# Side-chain chemistry at a designed interface with NusB

A protein surface that mixes charged and nonpolar groups poses a double problem for a binder, which must cover the nonpolar atoms without stranding the neighbouring charges away from water. The site studied here, on the transcription antitermination protein NusB from Actinomycetaceae, was of this kind, with basic and acidic side chains lying around a small hydrophobic patch. The binder was a helical miniprotein of 87 residues.

Target sequence: MSNEERTQQRRNNGRKGRSLQRQRALDVLYEADVRGAEHDLASLLEERSQLSPSQQPIQKYGQLIVSTYAEWADDVDSMIEAASPQWALARMSVVDRNLLRIGATELMYLDVPTAIVVKEITALVRDFSTDKAVGFTMGVLNRIAEIRSEETSGRDTSE

Starting binder sequence: MSKDQEDLVFEVYDLIEEFEVEEVKQLDPNDPNSSEKIKEAVEEFKKKILKKYDLNESNKNTIKKEFEELLKDLLFLKKYLKEYKKR

This is the structural model for those sequences.
Amino acid sequence: MSNEERTQQRRNNGRKGRSLQRQRALDVLYEADVRGAEHDLASLLEERSQLSPSQQPIQKYGQLIVSTYAEWADDVDSMIEAASPQWALARMSVVDRNLLRIGATELMYLDVPTAIVVKEITALVRDFSTDKAVGFTMGVLNRIAEIRSEETSGRDTSE
Amino acid sequence: MSKDQEDLVFEVYDLIEEFEVEEVKQLDPNDPNSSEKIKEAVEEFKKKILKKYDLNESNKNTIKKEFEELLKDLLFLKKYLKEYKKR
């Protein structure tokens, strides 16, 4: 077993269910990002959804994340930048920005509670990025949730 | 281990995650009885799942550990929501 296979196997062994599907969504978004193929994200998702002899496909919940992001990408990216005014998406690591895209998509469109999104995304940041990125990504996700809360109920502020 | 067992385990994980989402949505972190309510809900859900799904002994033990982690996660999320909301 090669060192790369051992490392990938160790990264995947602890995750199941929707946590694994978030990781699979990261794999797809990461590939699209490094290839400069974000405009072909639907085609890449379809390819990665098919059964293959060498790897498990992205499944229903991961497909939902990626397809929802692909549909609303401009709104999601704009929200991340609004929540991170000192750090443009282009300056973030490929892993960090795509985990934020997953988390923001879940917060904005998939009705996942903020506490669950923060827990799940920061666990992936810790495994695939740096410890410094954990606080950063947590802060951005919490800020997105605050902005959305203000938009849905902020008009009701009493004078 | 049969393919049926692997399919049952995948379905159970999906149900556990749906349960977690619904519990967090309904959670009142300032209710002094919320921890007890969470424990009771998780135990009732665990009983239903283990009764409904014909899991072999190895997978039953794995799923029982997942319910222990679910409870720990929900209690942690309660504390997080209480602290974050006040800050």
């Amino acid at each position: 077993m090669s060192n790369e296979e051992r490392t990938q196997q160790r990264r995947n062994n602890g995750r199941k269910g929707r946590s694994l599907q978030r990781q699979r969504a990261l794999d797809v978004l990461y590939e699209a990002d490094v290839r400069g193929a974000e405009h072909d994200l639907a085609s890449l998702l379809e390819e990665r959804s098919q059964l293959s002899p060498s790897q498990q496909p992205i499944q229903k919940y991961g497909q939902l994340i990626v397809s929802t992001y692909a549909e609303w990408a401009d709104d999601v990216d704009s929200m991340i930048e609004a929540a991170s005014p000192q750090w443009a998406l282009a300056r973030m690591s490929v892993v960090d920005r795509n985990l934020l895209r997953i988390g923001a998509t879940e917060l904005m469109y998939l009705d996942v509670p903020t506490a669950i999104v923060v827990k799940e995304i920061t666990a992936l940041v810790r495994d695939f990025s740096t410890d410094k990125a954990v606080g950063f990504t947590m802060g951005v996700l919490n800020r997105i949730a605050e902005i959305r809360s203000e938009e849905t109920s902020g008009r009701d502020t009493s004078e | 281990m049969s393919k049926d067992q692997e399919d049952l385990v995948f379905e159970v994980y999906d149900l556990i995650e749906e349960f977690e989402v619904e519990e967090v949505k309904q959670l009142d972190p300032n209710d002094p009885n919320s921890s007890e309510k969470i424990k009771e809900a998780v135990e009732e859900f665990k009983k239903k799942i283990l009764k409904k799904y014909d899991l072999n002994e190895s997978n039953k033990n794995t799923i029982k550990k997942e319910f222990e982690e679910l409870l720990k996660d929900l209690l942690f999320l309660k504390k997080y929501l209480k602290e974050y909301k006040k800050r």

All structures were computed, and every change in binding reflects a prediction of the variant's interface rather than a measurement.

In the starting model, the binder's first helix ran from the target's K16, G17 and R18 to its D111, P113 and I116. The third helix lay against target A115, K119 and N142. Each design was made from, and compared with, the best one so far, called the current lead.

## 1. D73W

Binder D73, in the third helix, formed a salt bridge with target K119. Swapping in tryptophan was predicted to leave a weaker binder, and the starting design remained the lead. The variant could not be placed on the target with confidence. An indole cannot replace a carboxylate as a lysine's counter-charge, and its bulk may also have been hard to accommodate.

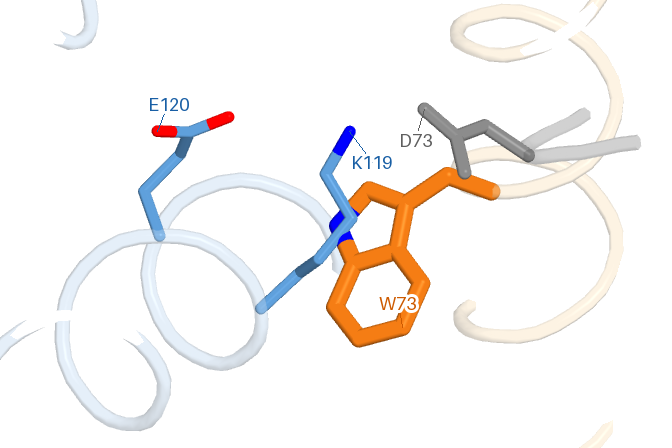
D73W laid onto the earlier pose, with the old side chain in gray, the new one in orange and target K119 and E120 in blue. The close-ups each come from a single predicted structure, whose polar contacts are dashed; only those that persist from model to model count as bonds in the text.

## 2. V21R and T62D

Binder V21, in the first helix, rested on target P113 and I116, while T62, in the third, only grazed target K16. Together, V21R and T62D were a predicted loss for binding and were discarded. No reliable complex emerged. Forcing a long, charged arginine onto a nonpolar patch was a plausible cause, although the two mutations were not tested separately.

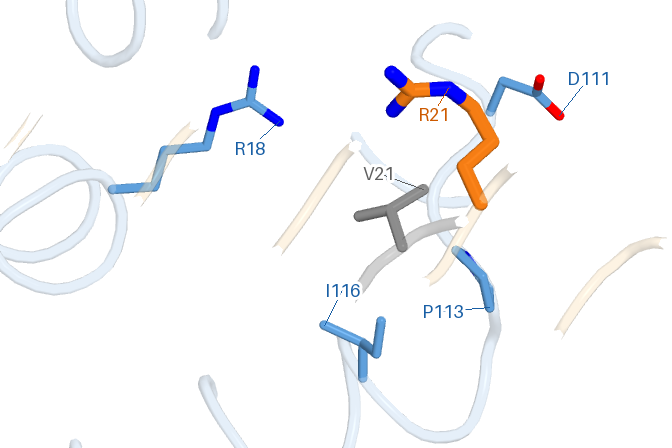
V21R superposed on the earlier pose, with target R18, D111, P113 and I116.

## 3. E20M

Binder E20, in the first helix, lay against target I116 and paired with K119. With methionine there, predicted engagement of the target was comparable to that of the current lead, which was retained.

M20 kept the packing on I116 but gave up the salt bridge. Elsewhere, binder E17 gained a salt bridge to target R22, and binder Y84 stopped packing against N142. The charge at position 20 thus seemed dispensable when a long side chain still covered I116, though the other shifts may have masked a cost.

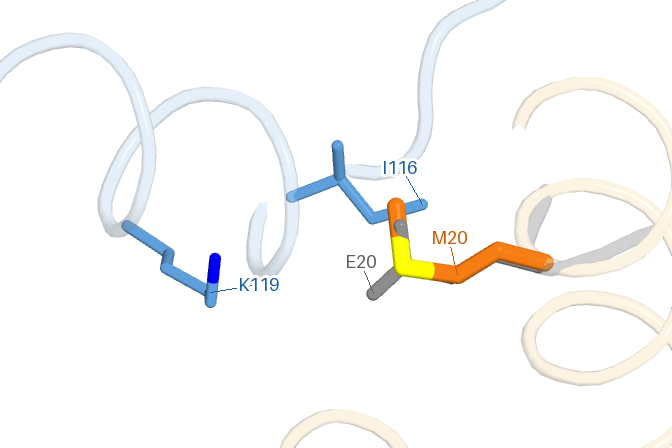
E20M beside target I116 and K119.

## 4. D14Y

Binder D14, in the first helix, made a salt bridge with target R18. Under D14Y the interface was expected to become weaker, and the mutation was dropped. The binding geometry was too uncertain for contacts to be assigned. The mutation both removed a charge and added a large ring, so the lost salt bridge could not be singled out; crowding near R18 was also possible.

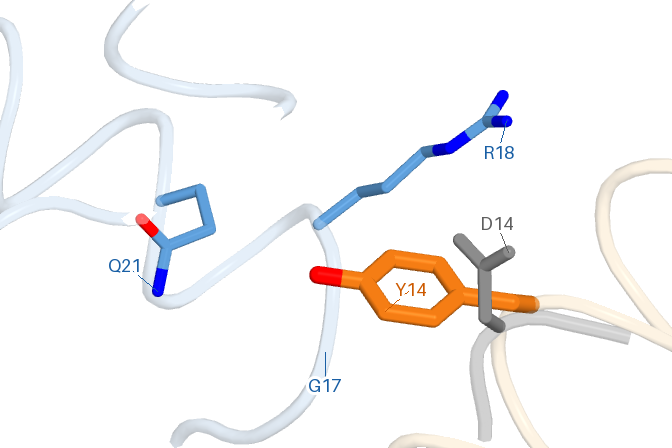
D14Y overlaid on the earlier pose, near target G17, R18 and Q21.

## 5. Y84E

Binder Y84, in the loop after the third helix, touched target N142 and hydrogen-bonded to E146. Against the current lead, Y84E was predicted to leave binding about unchanged, and it was not adopted. E84 made no lasting contact with the target, which suggested that the tyrosine's peripheral interactions had contributed little.

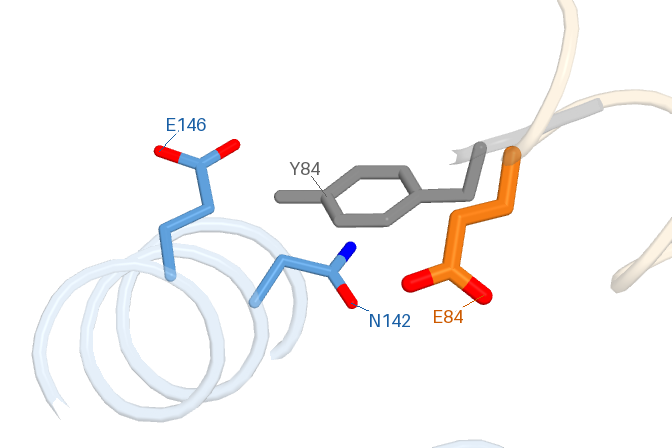
Y84E with target N142 and E146.

## 6. E17D

Binder E17, in the first helix, packed against target G17 and R18 and hydrogen-bonded to the R18 backbone. Following E17D, the design was predicted to bind far more strongly, and it became the current lead.

D17 kept the backbone hydrogen bond and the packing on R18, but no longer lay against G17. No new contact accounted for so large a change. Aspartate is one methylene shorter than glutamate, and it may have made the same bond with less conformational freedom to lose, or allowed the helix to sit more comfortably.

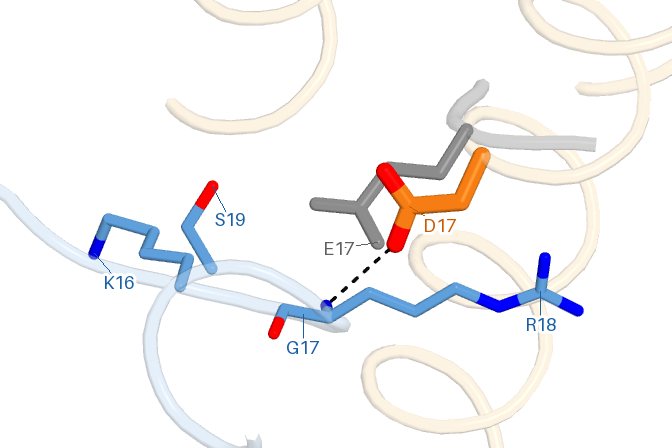
E17D alongside target K16, G17, R18 and S19.

## 7. D14P and F76W

Binder D14 still paired with target R18, whereas F76, in the third helix, had no persistent target contact. Swapping in D14P and F76W gave a stronger binder in the prediction, and both were carried forward.

P14 made no stable contact with the target, W76 lay against target K119, and binder E66 came to rest on target K16. The larger indole may have helped by covering the aliphatic part of K119, but neither mutation could be credited alone. Since the design improved without the D14 salt bridge, the earlier setback with tyrosine may have owed more to bulk than to charge.

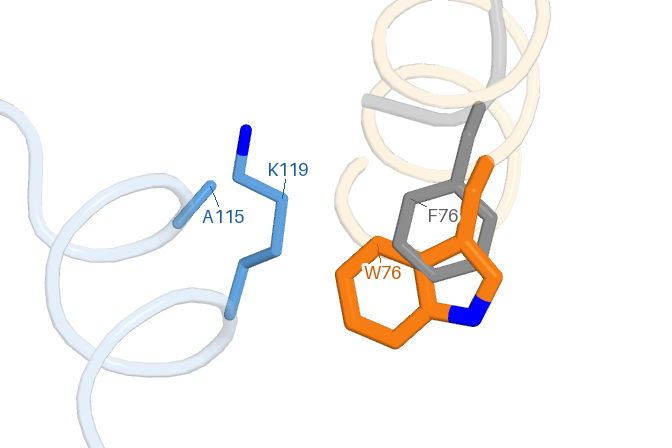
F76W next to target A115 and K119.

## 8. V21I

Binder V21, which sat on target P113 and I116, was enlarged to isoleucine. The mutation was computed to be roughly neutral for binding, so valine stayed. I21 touched the same residues. The patch apparently accepted either branched hydrophobic side chain and offered little reward for the extra carbon.

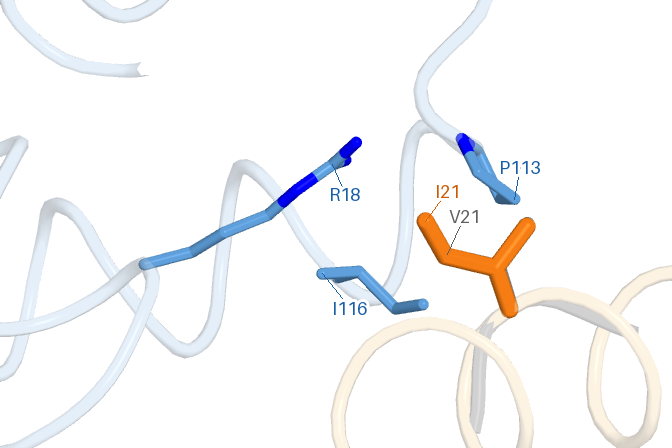
V21I with target R18, P113 and I116.

## 9. E66F

In the current lead, binder E66 of the third helix both packed against target K16 and formed a salt bridge with it. With E66F, predicted engagement was greatly reduced, and the lead stood. The model found no dependable arrangement for the two proteins. A rigid, uncharged ring was probably a poor substitute for a flexible acid beside this lysine.

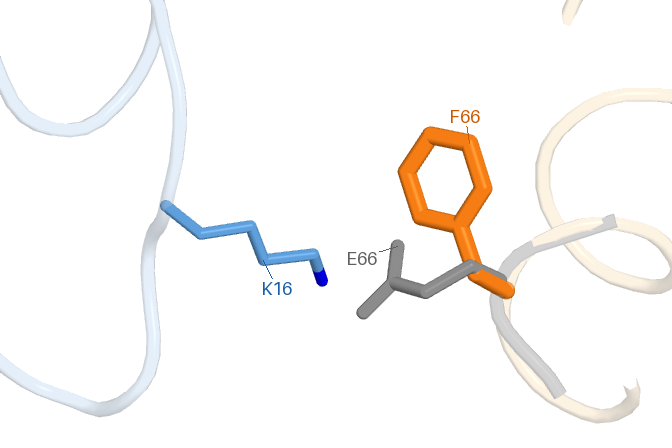
E66F mapped onto the earlier pose, beside target K16.

## 10. L77A

Binder L77, in the third helix, contacted target A115, I116 and K119. Under L77A the modelled interface became stronger, and this design took over as the current lead.

A77 only brushed A115, and binder L81 lost its contact with that residue. However, binder W76 now reached A115 and binder Y80 reached T114. Removing the leucine may have let the helix settle so that its aromatic side chains fitted better. A residue with extensive contacts was evidently not always the best occupant of its position.

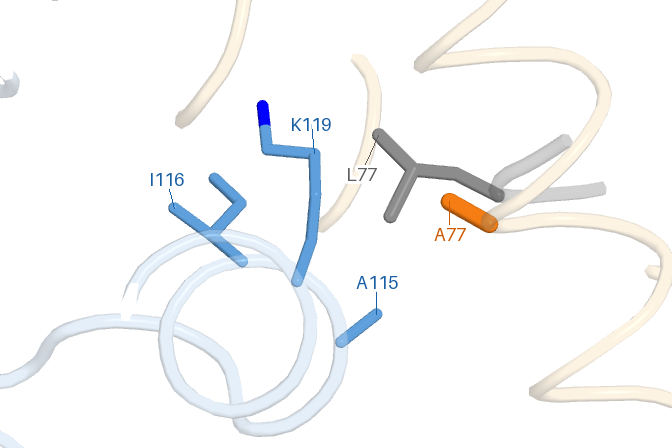
L77A facing target A115, I116 and K119.

## 11. K25M

Binder K25, in the first helix, formed a salt bridge with target D111 and lay along P113. Against the current lead, K25M was predicted to give a far poorer binder, and it was rejected. The variant had no well-defined position on the target. Methionine retains much of lysine's length and nonpolar surface, so the missing positive charge opposite D111 was the likeliest explanation.

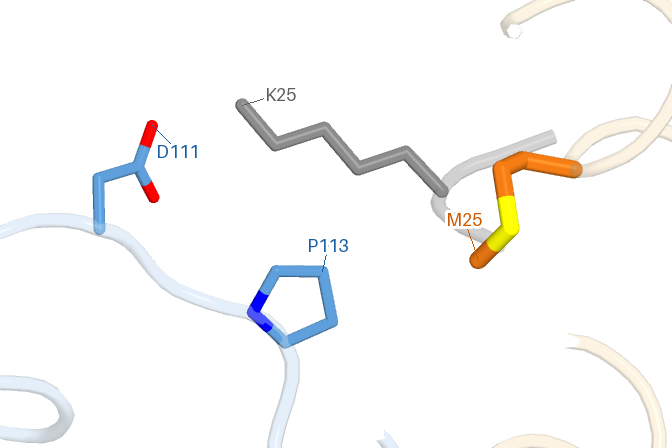
K25M set onto the earlier pose, with target D111 and P113.

## 12. Y13F

Binder Y13, in the first helix, rested against target K16. Following Y13F, the design was expected to bind about as strongly as before, and the lead was kept. F13 preserved the packing, implying that the hydroxyl added little. The hydrogen bond that Y13 had made to K16 in the starting model was already absent from the lead.

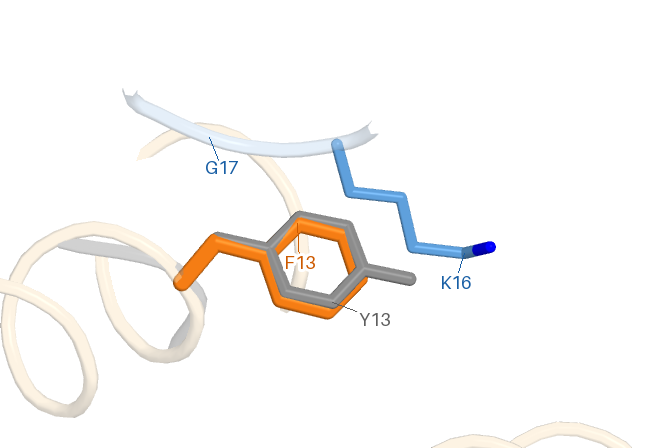
Y13F near target K16 and G17.

## 13. E68K

Binder E68, in the third helix, had no regular partner on the target. Swapping in lysine left an about equally good binder in the prediction, and the change was not retained. K68 likewise stayed clear of the target, which probably explained why reversing the charge mattered so little. Binder Y80 picked up a contact with target M138, without evident benefit.

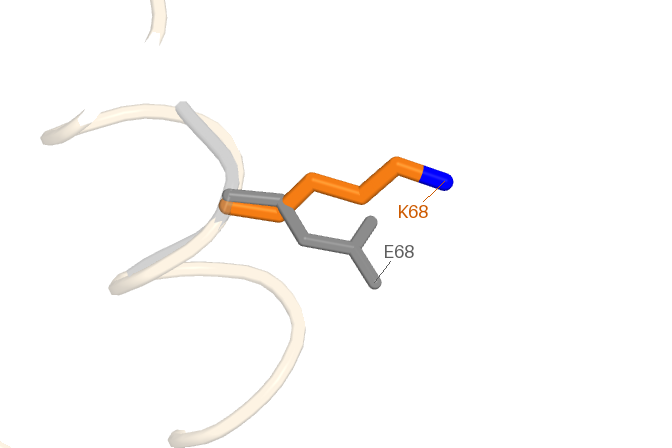
E68K, with no target residue close enough to be drawn.

## 14. R87Y

Binder R87, the C-terminal residue, made no sustained contact with the target. R87Y was predicted to be essentially neutral for binding and was set aside. Y87 also found no partner, as might be expected at a loose chain end, and Y80 again touched target M138.

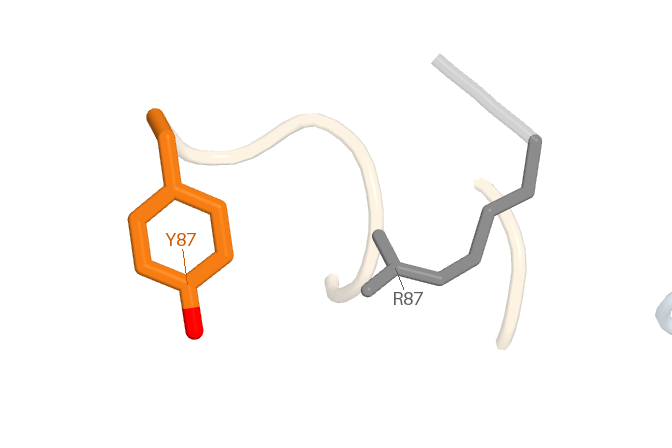
R87Y, with the old binder laid onto the new pose and no target residue near enough to show.

## 15. Y13E and V24I

In the first helix, binder Y13 lay against target K16, and V24 against P113 and I116. With Y13E and V24I together, computed engagement fell far below that of the current lead, and neither was kept.

Both new side chains retained their predecessors' partners. Binder Y80 gained contact with target M138, and binder E20 no longer sat close to the like charge of target E120. These contacts did not explain the decline. Either the loss of the ring at position 13 or extra bulk at position 24 could have been responsible.

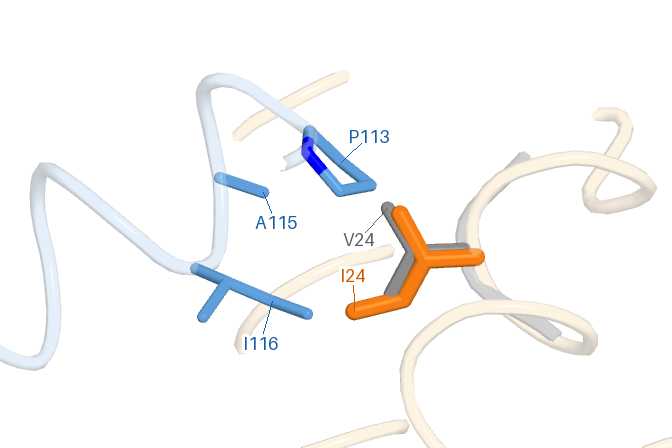
V24I with target P113, A115 and I116.

## 16. E20T and E66Q

Binder E20 packed against target I116 and paired with K119, while lying near the acidic E120. Binder E66 by now made only glancing contact with target K16. Under E20T and E66Q the interface was predicted to become much weaker, so the lead was unchanged.

No trustworthy binding mode was obtained. Because methionine had been tolerated at position 20, the short, branched threonine may have failed to cover I116. Alternatively, the charge of E66 may have mattered more than its marginal contact implied, consistent with the E66F result. The paired mutations left this unresolved.

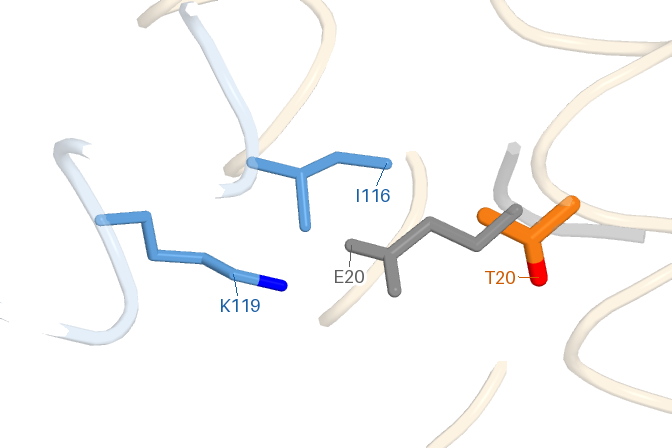
E20T placed on the earlier pose, beside target I116 and K119.

## The resulting binder

The best design overall was design 10, which carried D14P, E17D, F76W and L77A. Its interface was modelled with confidence, and it was predicted to bind far better than the starting design.

Final binder sequence: MSKDQEDLVFEVYPLIDEFEVEEVKQLDPNDPNSSEKIKEAVEEFKKKILKKYDLNESNKNTIKKEFEELLKDLLWAKKYLKEYKKR

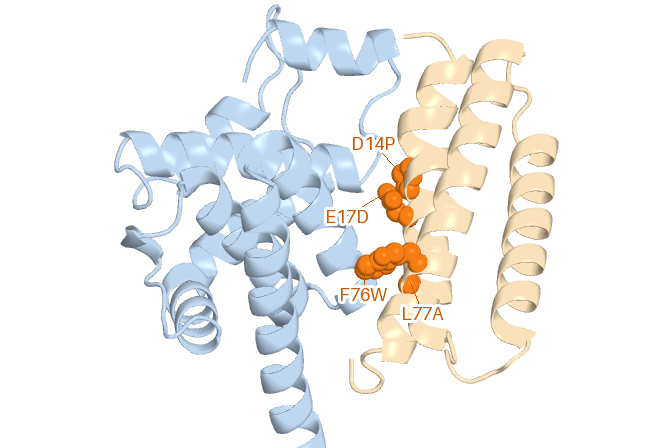
The whole final complex, with the target in pale blue, the binder in pale orange and the side chains that differ from the start as orange spheres.

## What the predictions favored at this site

On the binder's first helix, the predictions favored a short acid at position 17, hydrogen-bonded to the backbone of target R18, and a lysine at position 25 opposite target D111. Between them, compact hydrophobic residues at 21 and 24 covered target P113 and I116, with isoleucine also tolerated at 21. Position 20 accepted a long side chain against I116, either glutamate or methionine, and position 13 accepted tyrosine or phenylalanine against target K16.

On the third helix, the favored arrangement paired D73 with target K119 and placed a small alanine at 77. Alongside it, W76 covered target A115 and K119, while Y80, never itself varied, spanned T114, A115, V118 and N142 and hydrogen-bonded to N142. An acid at 66 appeared worth keeping, although it was not a firm contact in the final model. Positions 68, 84 and 87 were indifferent to the substitutions tried.

The predictions argued against removing the charge at 25 and against large aromatic rings at 14, 66 or 73. Arginine at 21, glutamate at 13, isoleucine at 24, threonine at 20, aspartate at 62 and glutamine at 66 also called for caution, although each was seen only as half of an unfavorable pair.